Researcher: The target is a bacterial YCII-related domain-containing protein, possibly just one domain of it. The site spans a helical surface and nearby loops, including the N-terminal stretch.

The target sequence is: MPLIPPGQNLFVVDLHYLVPLDQVEPQIKPHLDFLEEHYASGCFIASGAKVPRTGGVIIATAKSRTVLESLLEADPFKQHGLAQYTITEFRPARTASQLAN

The starting minibinder, 88 residues long, is: SRLPQEMDDAEVREVERVGRVLYRLAAGDPTLQRLIKSLTNGILGNGIRANAVRALRLLRRAVVKNVKKKHRGEVSRAVDRLIKRLKN

Structure prediction before any mutation:
């Protein structure tokens, strides 16, 4: 079962925090629940905090940028205006074999 | 191209239909409606049957927990029928 469905691109979702971390904290658990939903849907592949912790990154796949943008509307970080989202889409021309099976 | 693991057109239409039903049953709860829309779009945007089943189980739990009590049976039946269909 391929982690990247045929014909789909990958997306780097860069979150830059717009507020101090103590204002992000109350939404961390709901944010993690949101991530789990899309790990289950197969649209999220990996995610984590940046080093230094100025924000986070989500590695995603979806059939279009528009689909991905619509998924992200349910992210509590987005709903509460806690982060600026920047999305970079790229064609996965070469991947580790684990992503192709 | 379509893999054997990918949902066929009829399965896609059923996911869309169930998503619309859950969305309407969650009227008055914008947070729940956004979750339903997000997960439905994720299931459709990924397209793999096994992922859809996993996401539908999470969606079922979240909707049953938060929807009006009178709708819980309808939610469970709609999602469970769809999961059965996807699992063959």
């Amino acid at each position: 079962m391929p982690l990247i469905p045929p014909g789909q691109n990958l997306f780097v979702v860069d979150l830059h925090y717009l507020v101090p971390l103590d204002q992000v904290e109350p939404q961390i658990k709901p944010h993690l629940d949101f991530l789990e939903e899309h790990y289950a849907s197969g649209c999220f592949i990996a995610s984590g905090a940046k080093v230094p912790r100025t924000g986070g990154v989500i590695i995603a796949t979806a059939k279009s940028r528009t689909v991905l943008e619509s998924l992200l509307e349910a992210d509590p970080f987005k709903q509460h205006g806690l982060a600026q989202y920047t999305i970079t889409e790229f064609r996965p021309a070469r991947t580790a074999s684990q992503l192709a099976n | 191209s379509r893999l054997p693991q990918e949902m066929d057109d009829a399965e896609v239409r059923e996911v869309e239909r169930v998503g619309r039903v859950l969305y309407r049953l969650a009227a008055g709860d914008p947070t729940l409606q956004r979750l339903i829309k997000s997960l439905t779009n994720g299931i459709l945007g990924n397209g793999i049957r096994a992922n859809a089943v996993r996401a539908l189980r999470l969606l079922r739990r979240a909707v049953v927990k938060n929807v009006k009590k009178k709708h819980r049976g309808e939610v469970s039946r709609a999602v469970d029928r769809l999961i059965k269909r996807l699992k063959n």

Modeller: The binder meets that site mainly through its second and third helices. Every structure and outcome here is computed by prediction, not measured.

Researcher: Binder Leu35, in helix 2, rests against target Glu37. True or false: arginine in place of Leu35 changes binding very little.

Modeller: False; predicted binding improves greatly. Arg35 forms a salt bridge with Glu37, and binder Arg34 gains a hydrogen bond to target Gln79. A positive charge probably suits this acidic neighbour better than a hydrocarbon does. The swap is kept.

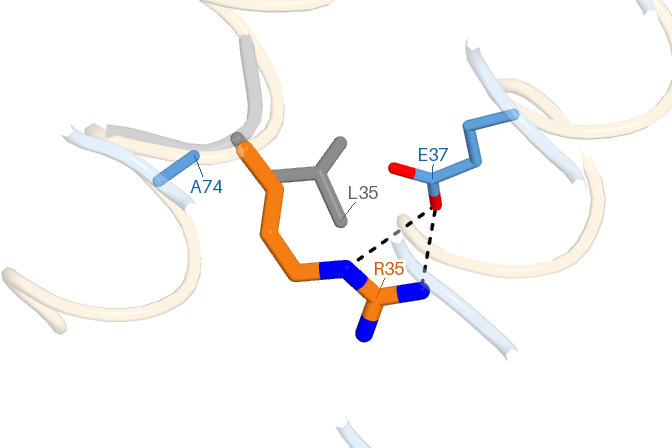
Arginine in place of Leu35 near target Glu37 and Ala74, with the old side chain gray, the new one orange and target residues blue. Throughout, dashed lines are the polar contacts of just the one model drawn; the text follows the consensus of the predictions, so the two can differ.

Researcher: Binder Pro4, in a loop, has no stable target contact. Does aspartate in place of Pro4 weaken or strengthen the association, compared with the best design so far?

Modeller: It strengthens the predicted association and carries forward. Asp4 lies against target Met1. Binder Gly45 and Asn46 gain backbone hydrogen bonds to target Lys63 and Gln8, respectively. Binder Ile48 reaches target Pro5, while binder Leu3 leaves target Pro6. Removing proline's constraint may let the loop settle differently.

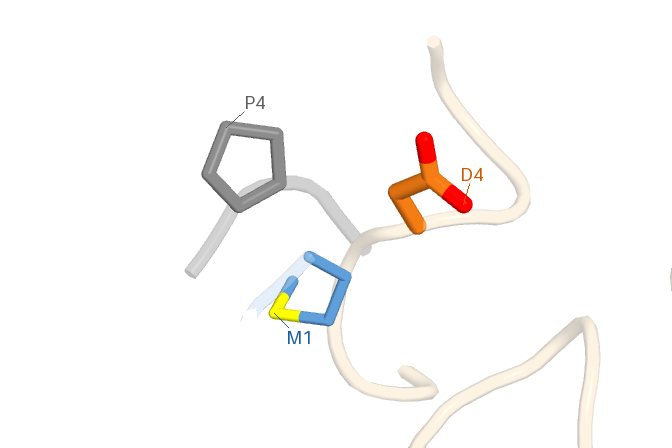
Aspartate in place of Pro4 near target Met1, with the old binder laid onto the new pose.

Researcher: Binder Arg34 touches and hydrogen-bonds to target Gln79; Val53, in helix 3, has no lasting contact. What happens to affinity with valine in place of Arg34 and isoleucine in place of Val53?

Modeller: Predicted affinity holds steady, and neither swap is kept. Val34 sits against target Ala74, perhaps offsetting the lost bond, while Ile53 finds no regular partner.

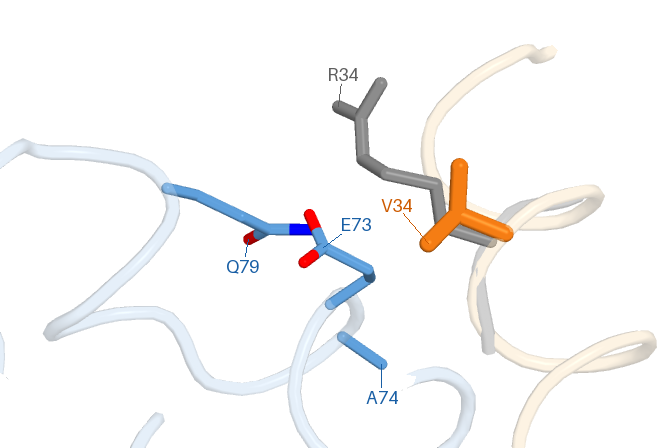
Valine in place of Arg34, with target Glu73, Ala74 and Gln79.

Researcher: Binder Leu39, in helix 2, leans on target Glu37. Is the binder improved by phenylalanine in place of Leu39?

Modeller: It appears not; modelled binding worsens, so leucine stays. Phe39 still meets Glu37, but despite new polar contacts elsewhere, binder Ser38 and Ile48 lose their packing against target Leu71 and Met1. The larger ring may shift the fit.

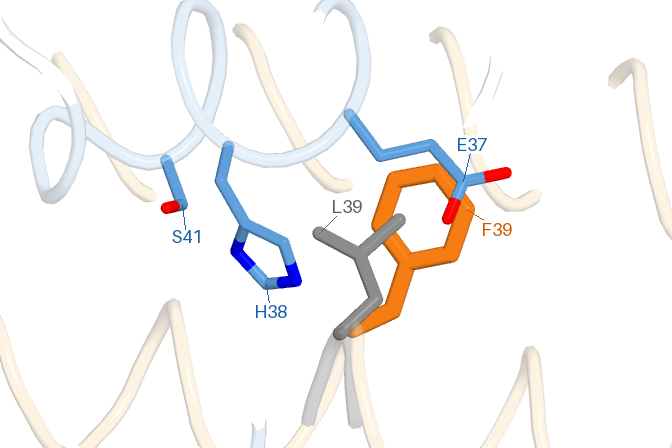
Phenylalanine in place of Leu39, with target Glu37, His38 and Ser41.

Researcher: Binder Leu44, in helix 2, grazes target Lys63, and Ala55, in helix 3, nestles against target Ala40 and Ser41. Should I expect glutamate in place of Leu44 and tryptophan in place of Ala55 to boost binding?

Modeller: No, expect a steep decline; both are dropped. Glu44 makes a backbone hydrogen bond to Lys63, but Trp55 only brushes Ala40, and binder Asn46 loses contacts with target Gln8 and Ser41. Tryptophan may be too bulky, though this design cannot separate the swaps.

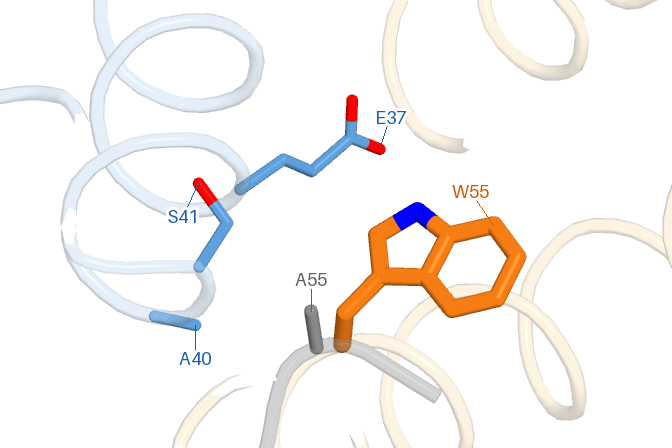
Tryptophan in place of Ala55, with target Glu37, Ala40 and Ser41.

Researcher: Binder Gly45, in helix 2, makes backbone hydrogen bonds with target Gln8 and Lys63. Binder Asn51, in helix 3, touches target Ser41 and Gly42. With alanine in place of Gly45 and isoleucine in place of Asn51, does the binder hold on as well?

Modeller: No, it is predicted to hold on far less well, and neither swap stays. Ala45 bonds only to Lys63, and Ile51 touches target Met1 and Ser41. Binder Asp4, Arg34 and Ser38 also lose contacts. Crowding at position 45 is plausible, but either swap could be responsible.

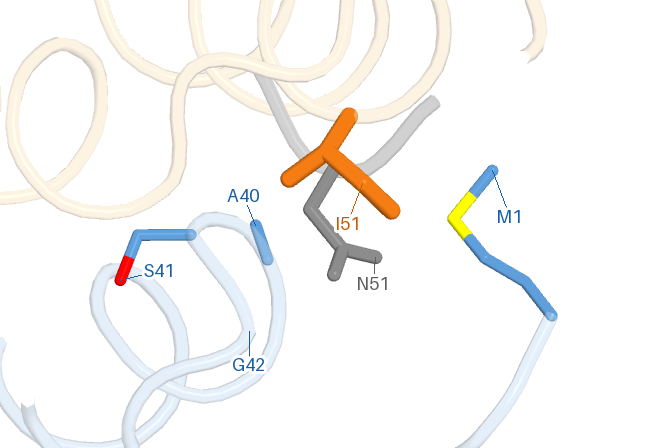
Isoleucine in place of Asn51, with target Met1, Ala40, Ser41 and Gly42.

Researcher: Binder Asp4 touches target Met1. True or false: against the best design so far, phenylalanine in place of Asp4 changes binding very little.

Modeller: True, as modelled, so aspartate remains. Phe4 also lies against Met1, which suggests that this contact does not depend on a negative charge.

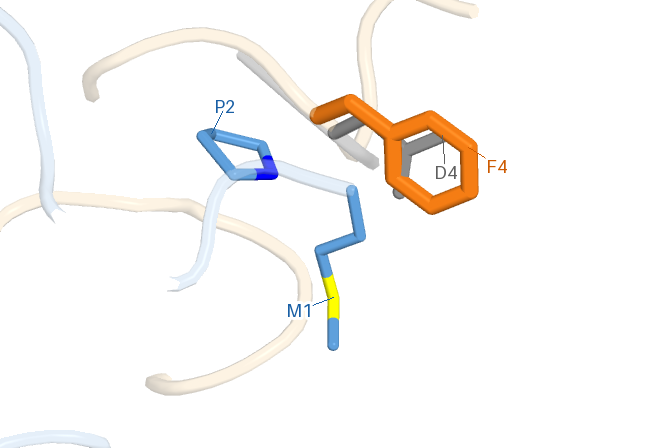
Phenylalanine in place of Asp4, with target Met1 and Pro2.

Researcher: Gln5, in the same binder loop, makes no consistent target contact. Does arginine in place of Gln5 weaken or strengthen the association?

Modeller: Neither, in the prediction, and glutamine stays. Arg5 has no stable partner either, so its charge probably has little to act on.

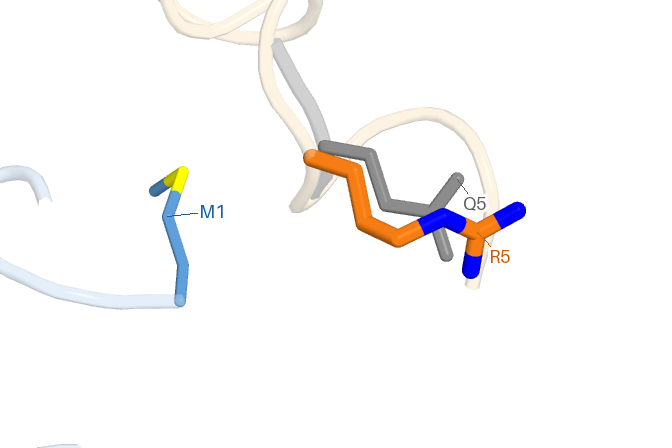
Arginine in place of Gln5, with target Met1.

Researcher: Binder Asp4 meets target Met1, and binder Asn51 meets target Ser41 and Gly42. What happens to affinity with tyrosine in place of each?

Modeller: Computed affinity is about level, so neither is adopted. Both tyrosines retain those contacts, and Tyr51 adds packing against target Met1 and a hydrogen bond to the backbone of target Pro2. Binder Ile48 trades Met1 for Pro2. The contacts do not explain why these additions bring no benefit.

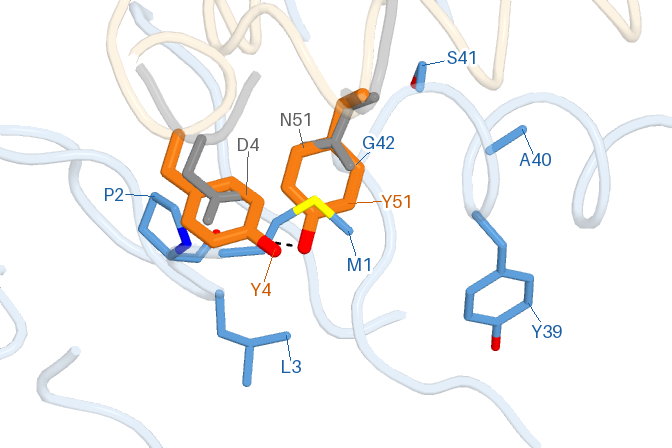
Tyrosines in place of Asn51 and Asp4, with target Met1 to Leu3 and Tyr39 to Gly42.

Researcher: Binder Asn41, in helix 2, hydrogen-bonds to target Ser70, and binder Ala62, in helix 3, just reaches target Glu37. Is the binder improved by alanine in place of Asn41 and isoleucine in place of Ala62?

Modeller: It appears so; predicted binding improves, and both carry forward. Ala41 gives up the bond and only skims target Val67, Ser70 and Leu71, while Ile62 packs against Glu37. Binder Arg54 gains hydrogen bonds to the backbone of target Tyr39 and Ala40, though binder Leu58 leaves Ala40. Isoleucine's longer reach may help, but neither swap can be credited alone.

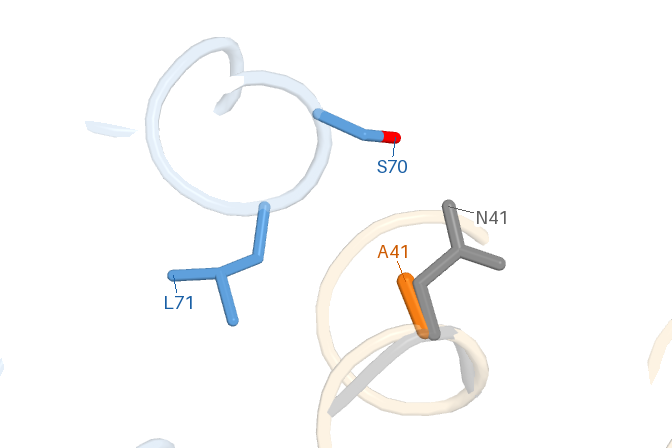
Alanine in place of Asn41, with target Ser70 and Leu71.

Researcher: Binder Ala55 sits against target Ala40 and Ser41. Should I expect leucine in place of Ala55 to boost binding?

Modeller: No, expect a large decline, so alanine stays. No reliable bound arrangement emerges, leaving no contacts to interpret. Helix 3 probably lies too close to the target here to fit leucine.

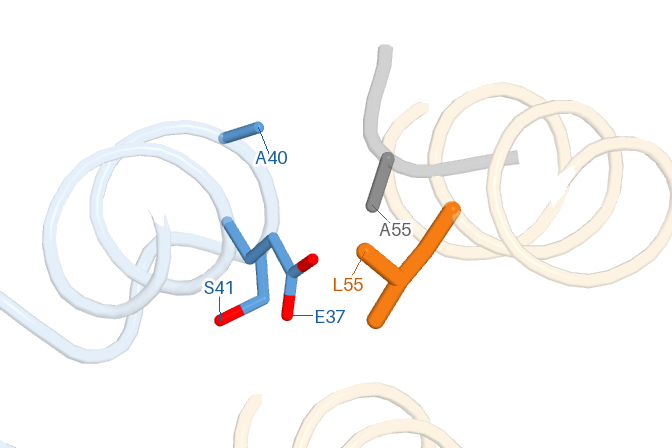
Leucine in place of Ala55, with target Glu37, Ala40 and Ser41.

Researcher: Binder Gly45 bonds through its backbone to target Gln8 and Lys63. With tryptophan in place of Gly45, does the binder hold on as well as before?

Modeller: No, its predicted hold is much weaker, and glycine is retained. Trp45 keeps the Gln8 bond and lies against target Val67, Ser70 and Leu71, but the Lys63 bond disappears. Binder Ser38 loses Leu71, and binder Asn46 loses Gln8. The ring seems to gain packing by disrupting a close backbone fit.

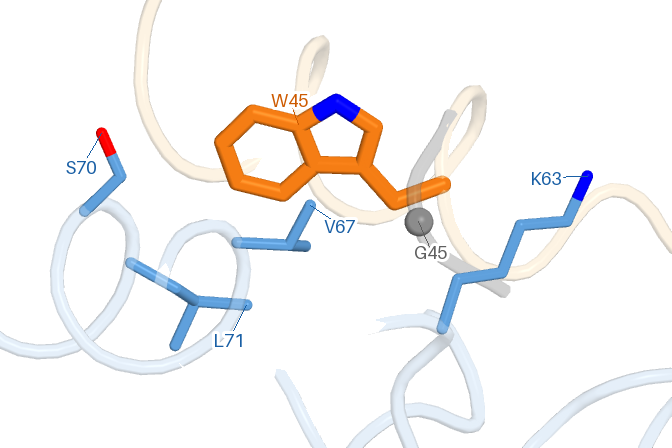
Tryptophan in place of Gly45, with target Lys63, Val67, Ser70 and Leu71.

Researcher: The binder's own Gly42, in helix 2, lightly touches target His38, Ser41, Cys43 and Leu71. True or false: histidine in place of Gly42 changes binding very little.

Modeller: False; predicted binding deteriorates sharply, and the swap is dropped. The binder cannot be placed with confidence. Glycine's faint contacts may mark a space too tight for a ring.

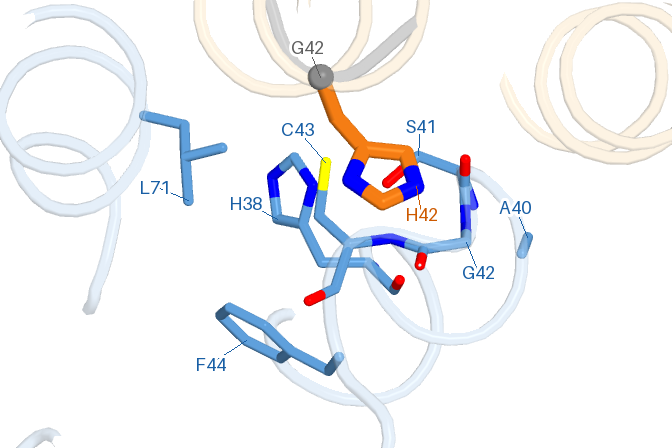
Histidine in place of binder Gly42, laid onto the earlier design's pose, with target residues including His38, Ser41, Cys43 and Leu71.

Researcher: Binder Arg35 has its salt bridge with target Glu37. Does histidine in place of Arg35 weaken or strengthen the association?

Modeller: It weakens the modelled association, so arginine stays. His35 offers Glu37 a hydrogen bond instead. Binder Ser38 leaves target Leu71 and bonds to Glu37, and binder Gly45 loses target Gln8. Being shorter and mostly neutral, histidine probably cannot reproduce the charge pairing.

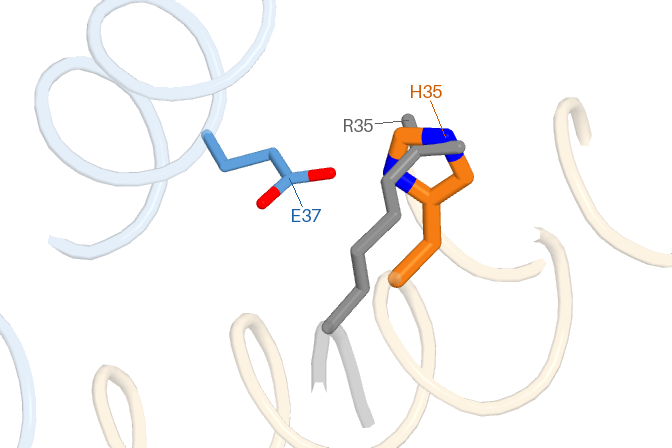
Histidine in place of Arg35, with target Glu37.

Researcher: Binder Ala55 presents a methyl group to target Ala40 and Ser41. What happens to affinity with glycine in place of Ala55?

Modeller: Predicted affinity hardly moves, and the best design so far stands. Gly55 only grazes those residues; binder Leu58 gains contact with Ala40, while binder Asn51 loses Ser41. Given the leucine result, smallness seems more important than the methyl's packing.

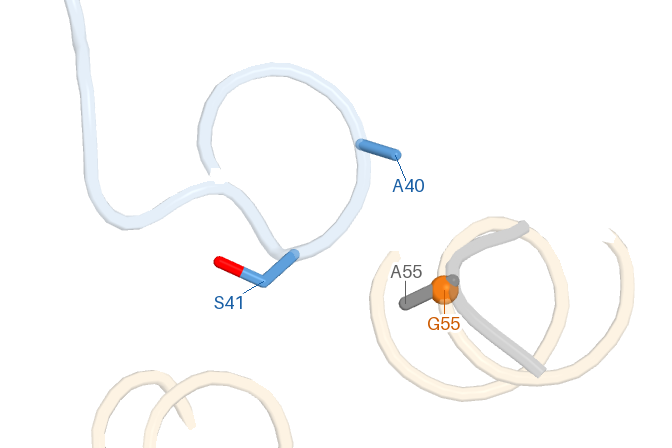
Glycine in place of Ala55, with target Ala40 and Ser41.

Researcher: Binder Thr40, in helix 2, has no persistent target contact. Is the binder improved by valine in place of Thr40?

Modeller: It appears not; predicted binding is essentially unchanged, and threonine stays. Valine is similar in size and also sits outside the interface, which probably explains it.

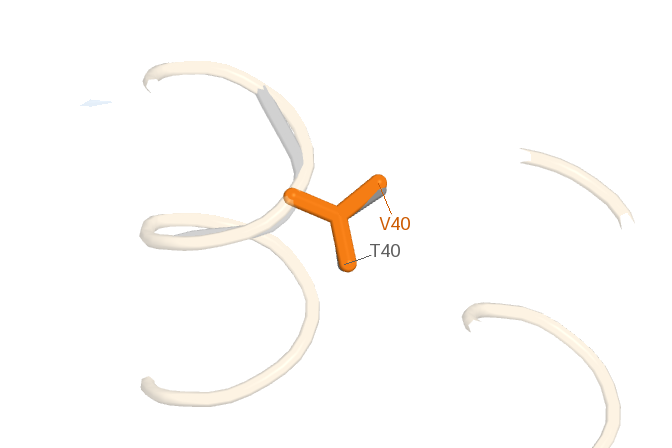
Valine in place of Thr40, with no target residue close enough to draw.

Researcher: Binder Ser38, in helix 2, hydrogen-bonds to target His38 and the backbone of target Leu71, and also rests against Leu71. Should I expect leucine in place of Ser38 to boost binding?

Modeller: No, expect a severe drop, so serine remains. Leu38 touches target Phe34, Glu37 and His38, but its side chain cannot hydrogen-bond. Binder Arg34, Gly45 and Ile62 lose contacts too. Both the added bulk and the missing hydroxyl may contribute.

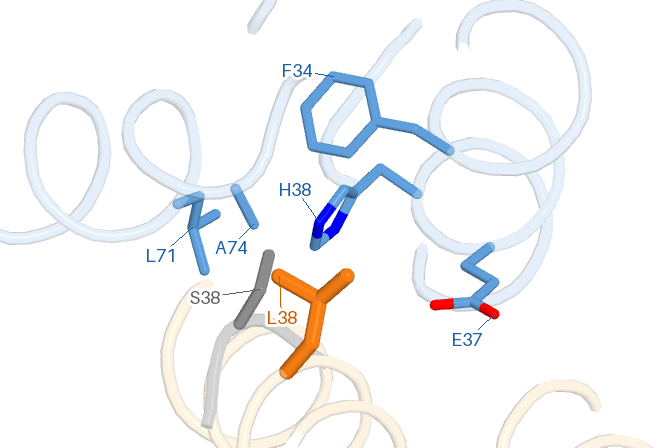
Leucine in place of Ser38, with target Phe34, Glu37, His38, Leu71 and Ala74.

Researcher: Which design is best overall?

Modeller: The one carrying Asp4, Arg35, Ala41 and Ile62. It is predicted to bind far better than the start, with a confidently modelled interface.

Its sequence is: SRLDQEMDDAEVREVERVGRVLYRLAAGDPTLQRRIKSLTAGILGNGIRANAVRALRLLRRIVVKNVKKKHRGEVSRAVDRLIKRLKN

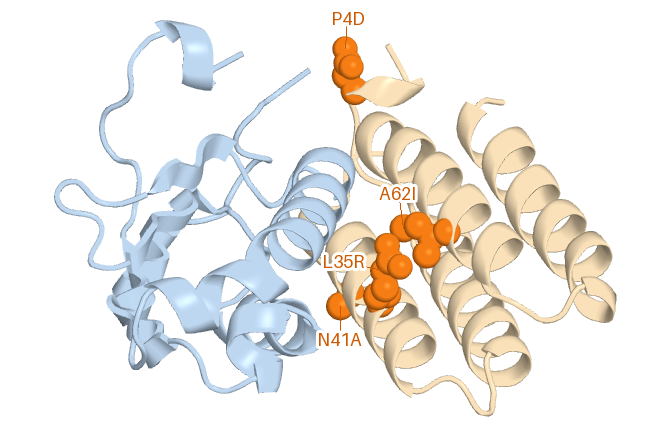
The whole final complex, with the target pale blue, the binder pale orange and side chains that differ from the start as orange spheres.

Researcher: What does this target want from a binder?

Modeller: On binder helix 2, the predictions favor arginine at 35 to pair with target Glu37, leucine over phenylalanine at 39, and a small hydrogen-bonding serine at 38 for target His38 and Leu71. They favor glycine at 42 and 45, where the backbone appears to approach closely.

On helix 3, they favor alanine or glycine at 55, facing target Ala40 and Ser41, and isoleucine at 62, supported only together with alanine at 41 on helix 2. Binder Arg34, Asn46, Ile48, Asn51, Arg54 and Leu58 complete the interface. In the loop, aspartate at 4 does better than proline, and phenylalanine does about as well as aspartate.

Above all, the predictions argue against bulky side chains at binder positions 38, 42, 45 and 55, even where they offer new packing.